The target is an LSM domain protein from Butyrivibrio.

Target sequence: MKLKQFYNKKVNIVTKEEIAFSGVVTEYFYPDENESGKESIVIDSSSGNPVEFYEEDIKIIYNQDII

Starting nanobody, numbered sequentially along the chain: QVQLVESGGGSVQAGGSLRLSCAASGNTDDILAMGWFRQAPGKEREGVAALIVVVQDQYYADSVKGRFTVSLDNAKNTVYLQMNSLKPEDTALYYCAAGEGNFFQKILDAEDYDYWGQGTQVTVSA

Predicted starting complex, target first:
């Protein structure tokens, strides 16, 4: 799925609640690894705690190194 | 559907400035990124500048950093490209583009954009 392409990349994420996060994607989970049946990623955010995002939580995700 | 209309192109001498505008109309609520692209004769289309609508983060090609500025007027659904210190190498047809996709591997990659204007010509003479 589309979230896997961000594994090991520095990303910016804006949630559907319009809350912004940034960090390196350190884990990716296939849909069958989650009870929701949706893929997810974990970022190592600059705030120090890992944050998990499911595809449906994300309004936009993009690579910080986009040039 | 989204319609994009560029304006502000023209001819200018090197060192001059131009400001391009791109008015978006139609079903614009789902637009997440807007960008400027250009194509010179005999060259591939290239990304120039873009911004992420919800946070207005801005991104630039190395060739235009420090000279060009992209900005957004949300009230008018209009994105601008301020082009300063223009060079003959900036001569091209400039396109506005808008994307509804959630997933951008490269914000300056034309394949991530869904809607395109017809372009406005910028010509910079030596």
């Amino acid at each position: 799925m589309k979230l896997k392409q961000f594994y090991n990349k520095k990303v910016n994420i804006v949630t559907k609640e319009e809350i912004a996060f940034s960090g390196v994607v350190t884990e990716y989970f296939y849909p069958d690894e989650n009870e929701s049946g949706k893929e997810s990623i974990v970022i190592d955010s600059s705030s120090g705690n890992p944050v998990e995002f499911y595809e449906e939580d994300i309004k936009i995700i993009y690579n910080q190194d986009i040039i | 559907q989204v319609q994009l209309v560029e304006s502000g192109g023209g001819s200018v001498q090197a060192g001059g400035s131009l400001r391009l505008s791109c008015a978006a109309s139609g079903n614009t609520d789902d637009i997440l990124a807007m960008g400027w692209f250009r194509q010179a004769p005999g060259k591939e289309r290239e990304g120039v500048a873009a911004l992420i609508v919800v946070v207005q983060d801005q991104y630039y090609a190395d060739s235009v950093k420090g000279r060009f500025t992209v900005s957004l007027d949300n009230a008018k659904n209009t994105v601008y490209l301020q082009m300063n210190s223009l060079k003959p190498e900036d001569t091209a047809l400039y396109y506005c583009a808008a994307g509804e996709g959630n997933f951008f591997q490269k914000i300056l990659d034309a394949e991530d954009y869904d809607y395109w204007g017809q372009g406005t010509q910028v010509t910079v003479s030596a």

All structures and effects described here come from computational prediction, and none is measured.

## Design 1: V54->H

The binder's V54, in CDR2, rests against target V14 and E18. In silico, V54->H should lower affinity for the target. The variant cannot be placed reliably, but a larger, polar ring may fit poorly where valine sits. The starting design remains the parent.

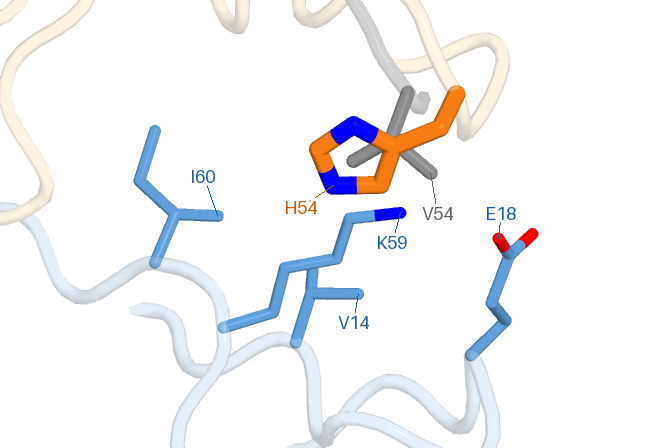
V54->H near target V14, E18, K59 and I60, with the old side chain gray, the new one orange and target residues blue. Each close-up shows one of several predicted models, with close polar atoms joined by dashes; the text counts only contacts that most of the models share.

## Design 2: L32->A

L32, in the binder's CDR1, lies against target K59 and I60. The L32->A variant shows essentially unchanged predicted binding and is not kept. Its pose is uncertain, but the tolerance of a much shorter side chain suggests that leucine's bulk contributes little.

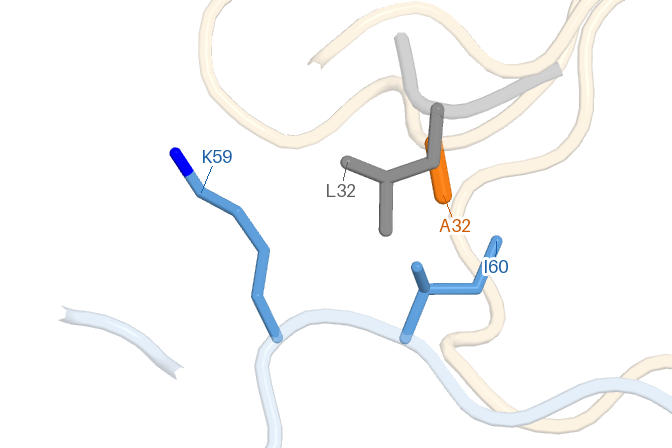
L32->A beside target K59 and I60.

## Design 3: I107->W

In CDR3, the binder's I107 contacts target I66. What I107->W does to predicted binding is weaken it, so the parent stands. No dependable pose emerges; the indole may be too large for this aliphatic contact.

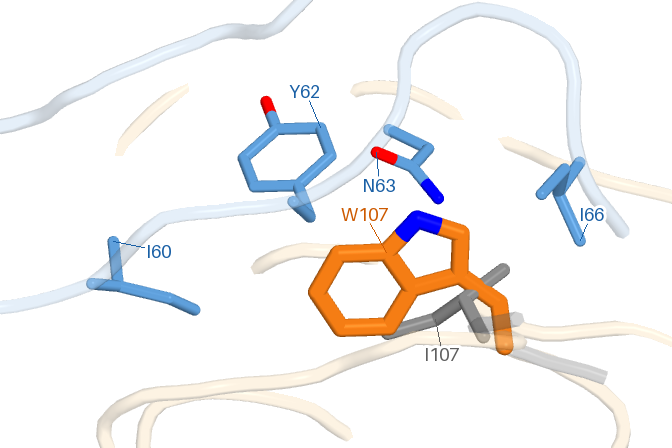
I107->W with target I60, Y62, N63 and I66.

## Design 4: V54->H/F103->Y

Here the replacement at binder V54, which touches target V14 and E18, is paired with one at CDR3's F103, which nestles among target K2, L3, F6, E55 and I61. In silico, V54->H/F103->Y should not appreciably alter affinity, and the pair is dropped. Since V54->H alone is unfavorable, tyrosine may be compensating, although the pose is too uncertain to show how.

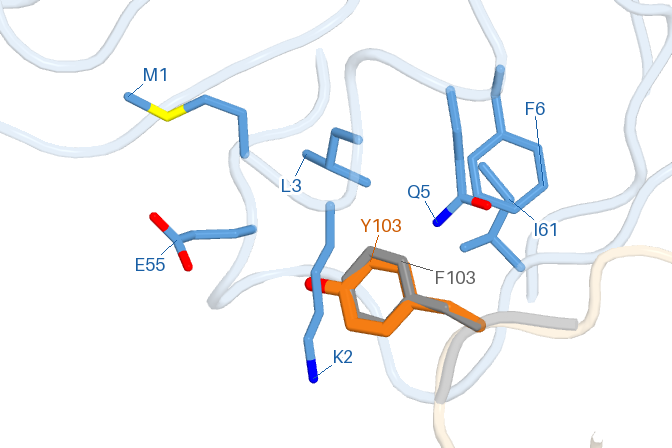
F103->Y among target M1, K2, L3, Q5, F6, E55 and I61.

## Design 5: I52->Y/F103->W

The binder's I52, in CDR2, meets target I60 and Y62, while its F103 occupies the patch around target L3, F6 and I61. The I52->Y/F103->W variant shows poorer predicted binding and is set aside. Both replacements add bulk and could crowd the interface, but the pose is unresolved and this design cannot apportion the loss.

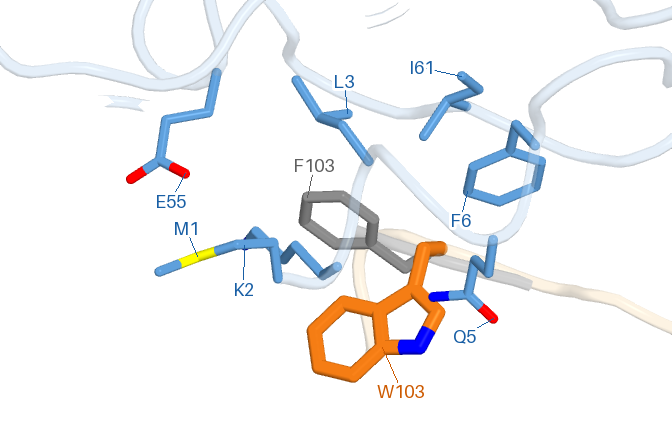
F103->W among target M1, K2, L3, Q5, F6, E55 and I61.

## Design 6: F104->N

F104, in the binder's CDR3, leans on target I60 and forms backbone hydrogen bonds with target I61 and N63. What F104->N does to modelled binding is weaken it, and phenylalanine stays. With no trustworthy pose, one can only infer that a polar amide is a poor partner for this hydrophobic surface.

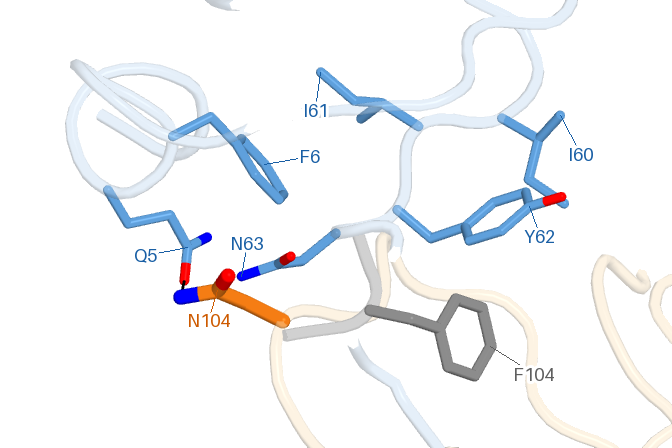
F104->N with target Q5, F6, I60, I61, Y62 and N63.

## Design 7: I52->Y

Binder I52, the neighbor of target I60 and Y62, is now replaced alone. In silico, I52->Y should lower affinity, so it is not retained. The pose is again uncertain, though the ring plausibly needs more room than isoleucine. This replacement could account for the loss in design 5, leaving the effect of F103->W unknown.

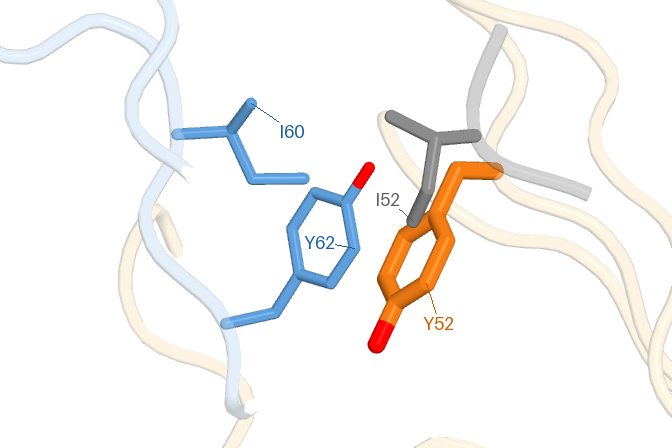
I52->Y beside target I60 and Y62.

## Design 8: F104->H/I107->L

In the parent, F104 touches target I60 and pairs with the backbone of target I61 and N63, while I107 touches target I66. The F104->H/I107->L variant shows poorer computed binding and is discarded. It has no reliable pose. Histidine's polarity would echo the asparagine result, but leucine's different branching could also be responsible.

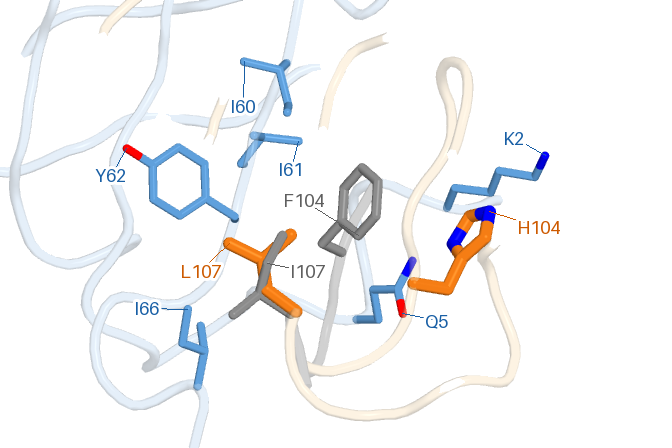
F104->H/I107->L laid onto the parent's pose, with target K2, Q5, I60, I61, Y62 and I66.

## Design 9: L32->I

This replacement exchanges binder L32, next to target K59 and I60, for its isomer. What L32->I does to predicted binding is leave it about as is, and the parent is retained. Isoleucine touches only I60. Binder N102 now reaches target K59, and the backbone bond to target N63 passes from binder F104 to Q105. As with alanine, hydrophobic shape here seems to matter little.

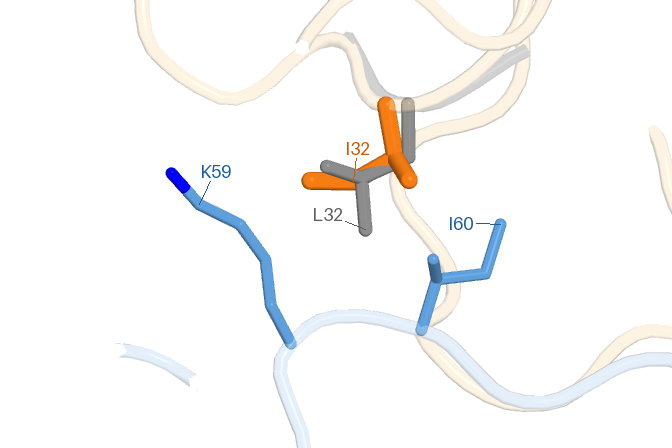
L32->I beside target K59 and I60.

## Design 10: G99->I

The binder's G99, in CDR3, makes no consistent contact with the target. In silico, G99->I should not noticeably alter affinity, and it is not adopted. Isoleucine makes no steady contact either. Elsewhere, binder Y59, F103 and F104 gain contacts with target I67, Q5 and I66, respectively, while binder I52 leaves target I60 and Y59 leaves target Y62. These shifts may cancel out.

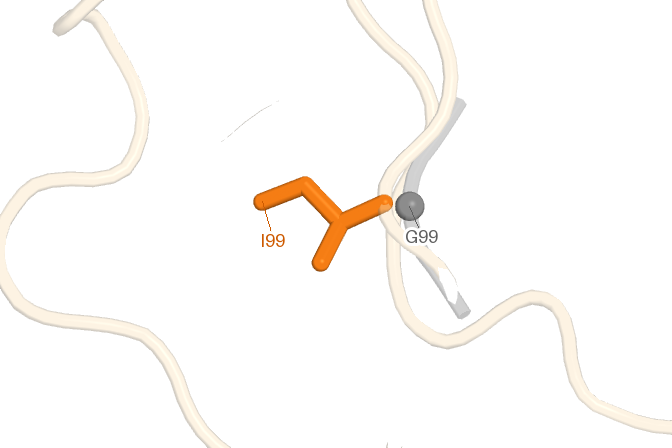
G99->I, with no target residue close enough to be drawn.

## Design 11: L32->N

Binder L32, against target K59 and I60, is replaced with a small polar residue. The L32->N variant shows much better predicted binding and becomes the parent. Asparagine only grazes those two residues, so its own contacts do not explain the gain. Binder N102 acquires a hydrogen bond to the backbone of target I58, and Q105 takes over from F104 in pairing with target N63. The benefit may be indirect, through the way CDR3 settles.

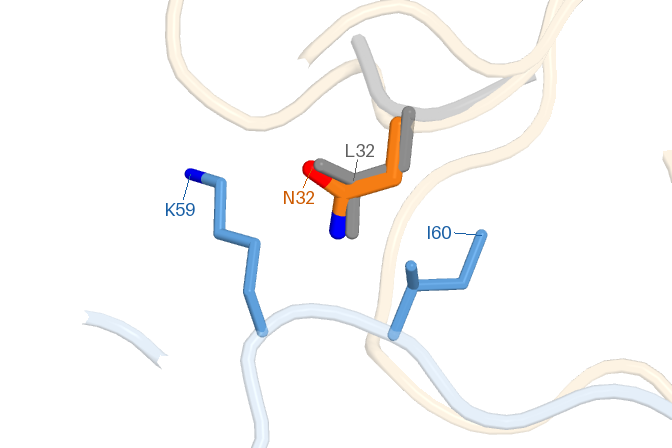
L32->N beside target K59 and I60.

## Design 12: Y59->P

Y59, in the binder's CDR2, hydrogen-bonds to target Y62 and lies against both Y62 and I66. What Y59->P does to predicted binding is weaken it, so tyrosine is kept. Proline retains only the I66 contact. Although binder D57 bonds to target Y62, binder N102 loses its bond to target I58, and the pairing with target N63 reverts to F104. Proline lacks both tyrosine's reach and a backbone NH, and may disturb the local fold.

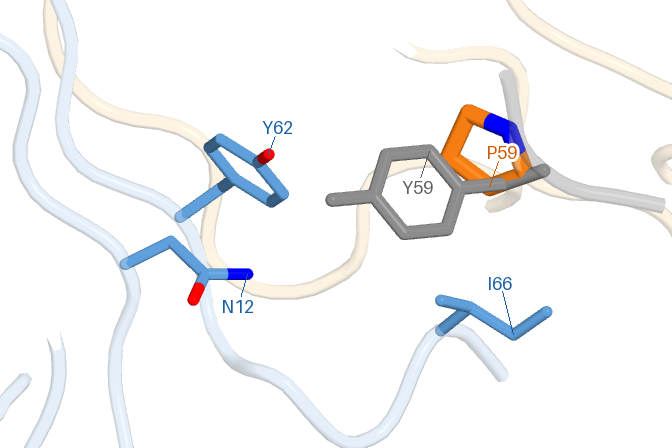
Y59->P with target N12, Y62 and I66.

## Design 13: I107->W

Binder I107 still contacts target I66, now in the parent carrying N32. In silico, I107->W should lower affinity sharply, and it is again rejected. No credible pose is found, but a loss in both backgrounds supports the inference that tryptophan is too bulky here.

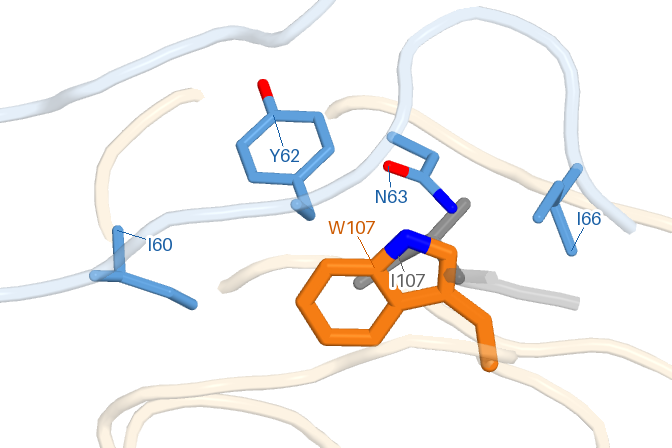
I107->W with target I60, Y62, N63 and I66.

## Design 14: N102->R

N102, in the binder's CDR3, hydrogen-bonds to the backbone of target I58 and K59, rests on K59 and pairs backbone to backbone with I61. The N102->R variant shows better predicted binding and is the new parent. Arginine keeps the I58 and I61 bonds and the packing on K59, and reaches target E55 with a salt bridge and a bond to its backbone. Meanwhile binder F103 leaves E55, and F104 replaces Q105 in bonding to the backbone of target N63. Arginine's length and charge probably outweigh its proximity to the positive target K16.

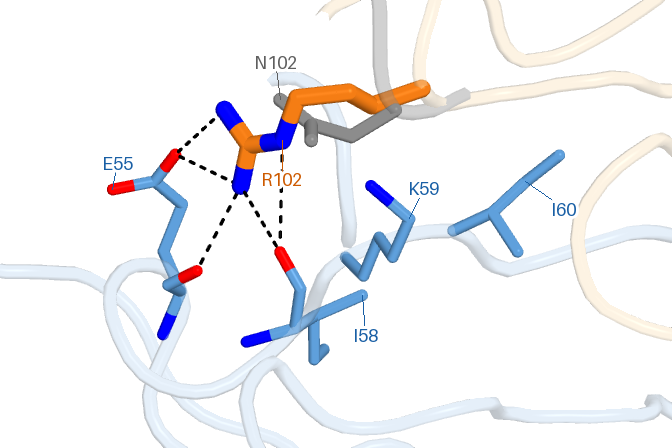
N102->R with target E55, I58, K59 and I60.

## Design 15: I52->L/R102->E

In the parent, I52 touches target I60 and Y62, and R102 engages target E55, I58, K59 and I61. What I52->L/R102->E does to computed binding is weaken it, so neither is kept. Leucine contacts only Y62. Glutamate preserves the backbone pairing with I61 but loses the bonds to E55 and I58, and sets a negative charge near E55. Binder V54 also shifts from target E18 toward I60, and L108 leaves target I67. Repulsion is a plausible cause, though the two replacements are not separated.

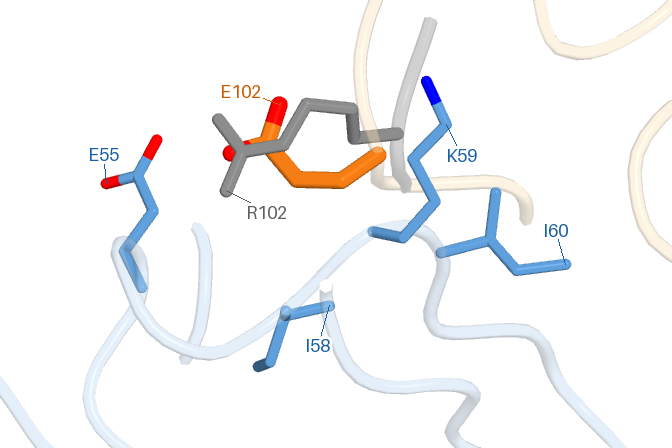
R102->E with target E55, I58, K59 and I60.

## Design 16: F103->Y/F104->V

Binder F103 sits among target K2, L3, F6 and I61, while F104 touches target I60 and Y62 and pairs with the backbone of I61 and N63. In silico, F103->Y/F104->V should raise affinity, and both are carried forward. All these contacts persist, and valine adds one with target I66. Valine is nonpolar and favors an extended backbone, which may suit this pairing, while design 4 hints that tyrosine helps. Neither can be credited alone.

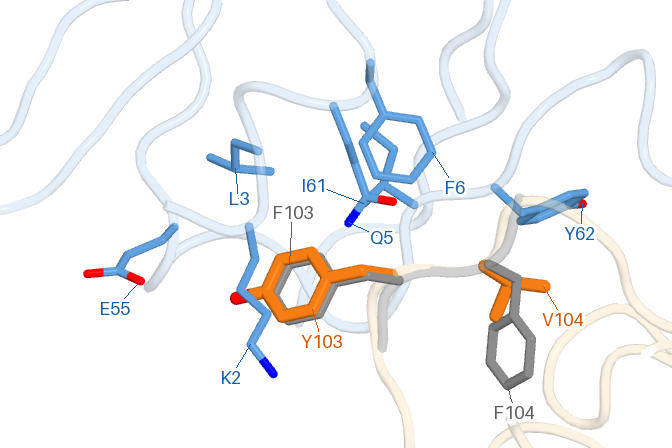
F103->Y/F104->V with target K2, L3, Q5, F6, E55, I61 and Y62.

## What the target asks of a binder

The best design overall carries L32->N/N102->R/F103->Y/F104->V. It has a confidently modelled interface and is predicted to bind far better than the starting nanobody.

Final sequence: QVQLVESGGGSVQAGGSLRLSCAASGNTDDINAMGWFRQAPGKEREGVAALIVVVQDQYYADSVKGRFTVSLDNAKNTVYLQMNSLKPEDTALYYCAAGEGRYVQKILDAEDYDYWGQGTQVTVSA

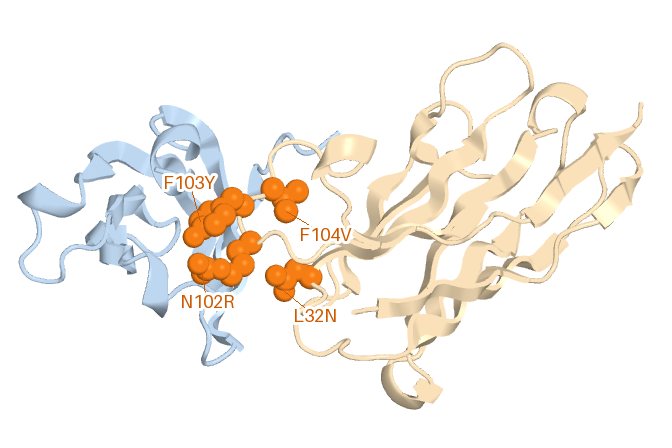
The whole final complex, with the target pale blue, the binder pale orange and side chains that differ from the start as orange spheres.

The predictions favor a CDR3 that pairs its backbone with the target's I61 to N63 strand and continues along the tail. At binder position 102 they favor arginine, which bonds to the backbone of target E55 and I58, although its salt bridge is not evident in the final model. Position 103 suits phenylalanine or tyrosine against target L3, F6 and I61, and 104 a nonpolar residue such as valine over target I60, Y62 and I66. Binder Q105 bonds to target Q5, K9 and N63, K106 forms a salt bridge with target D65, and I107 and L108 cover target I66 and I67; of these four, only I107 is varied.

Outside CDR3, the predictions favor asparagine at binder position 32 and retention of I52, V54 and Y59, with D57 bonding to target Y62. They disfavor tyrosine at 52, histidine at 54, proline at 59, asparagine at 104 and especially tryptophan at 107. Glutamate at 102 and histidine at 104 also look best avoided, though each is seen only alongside another replacement.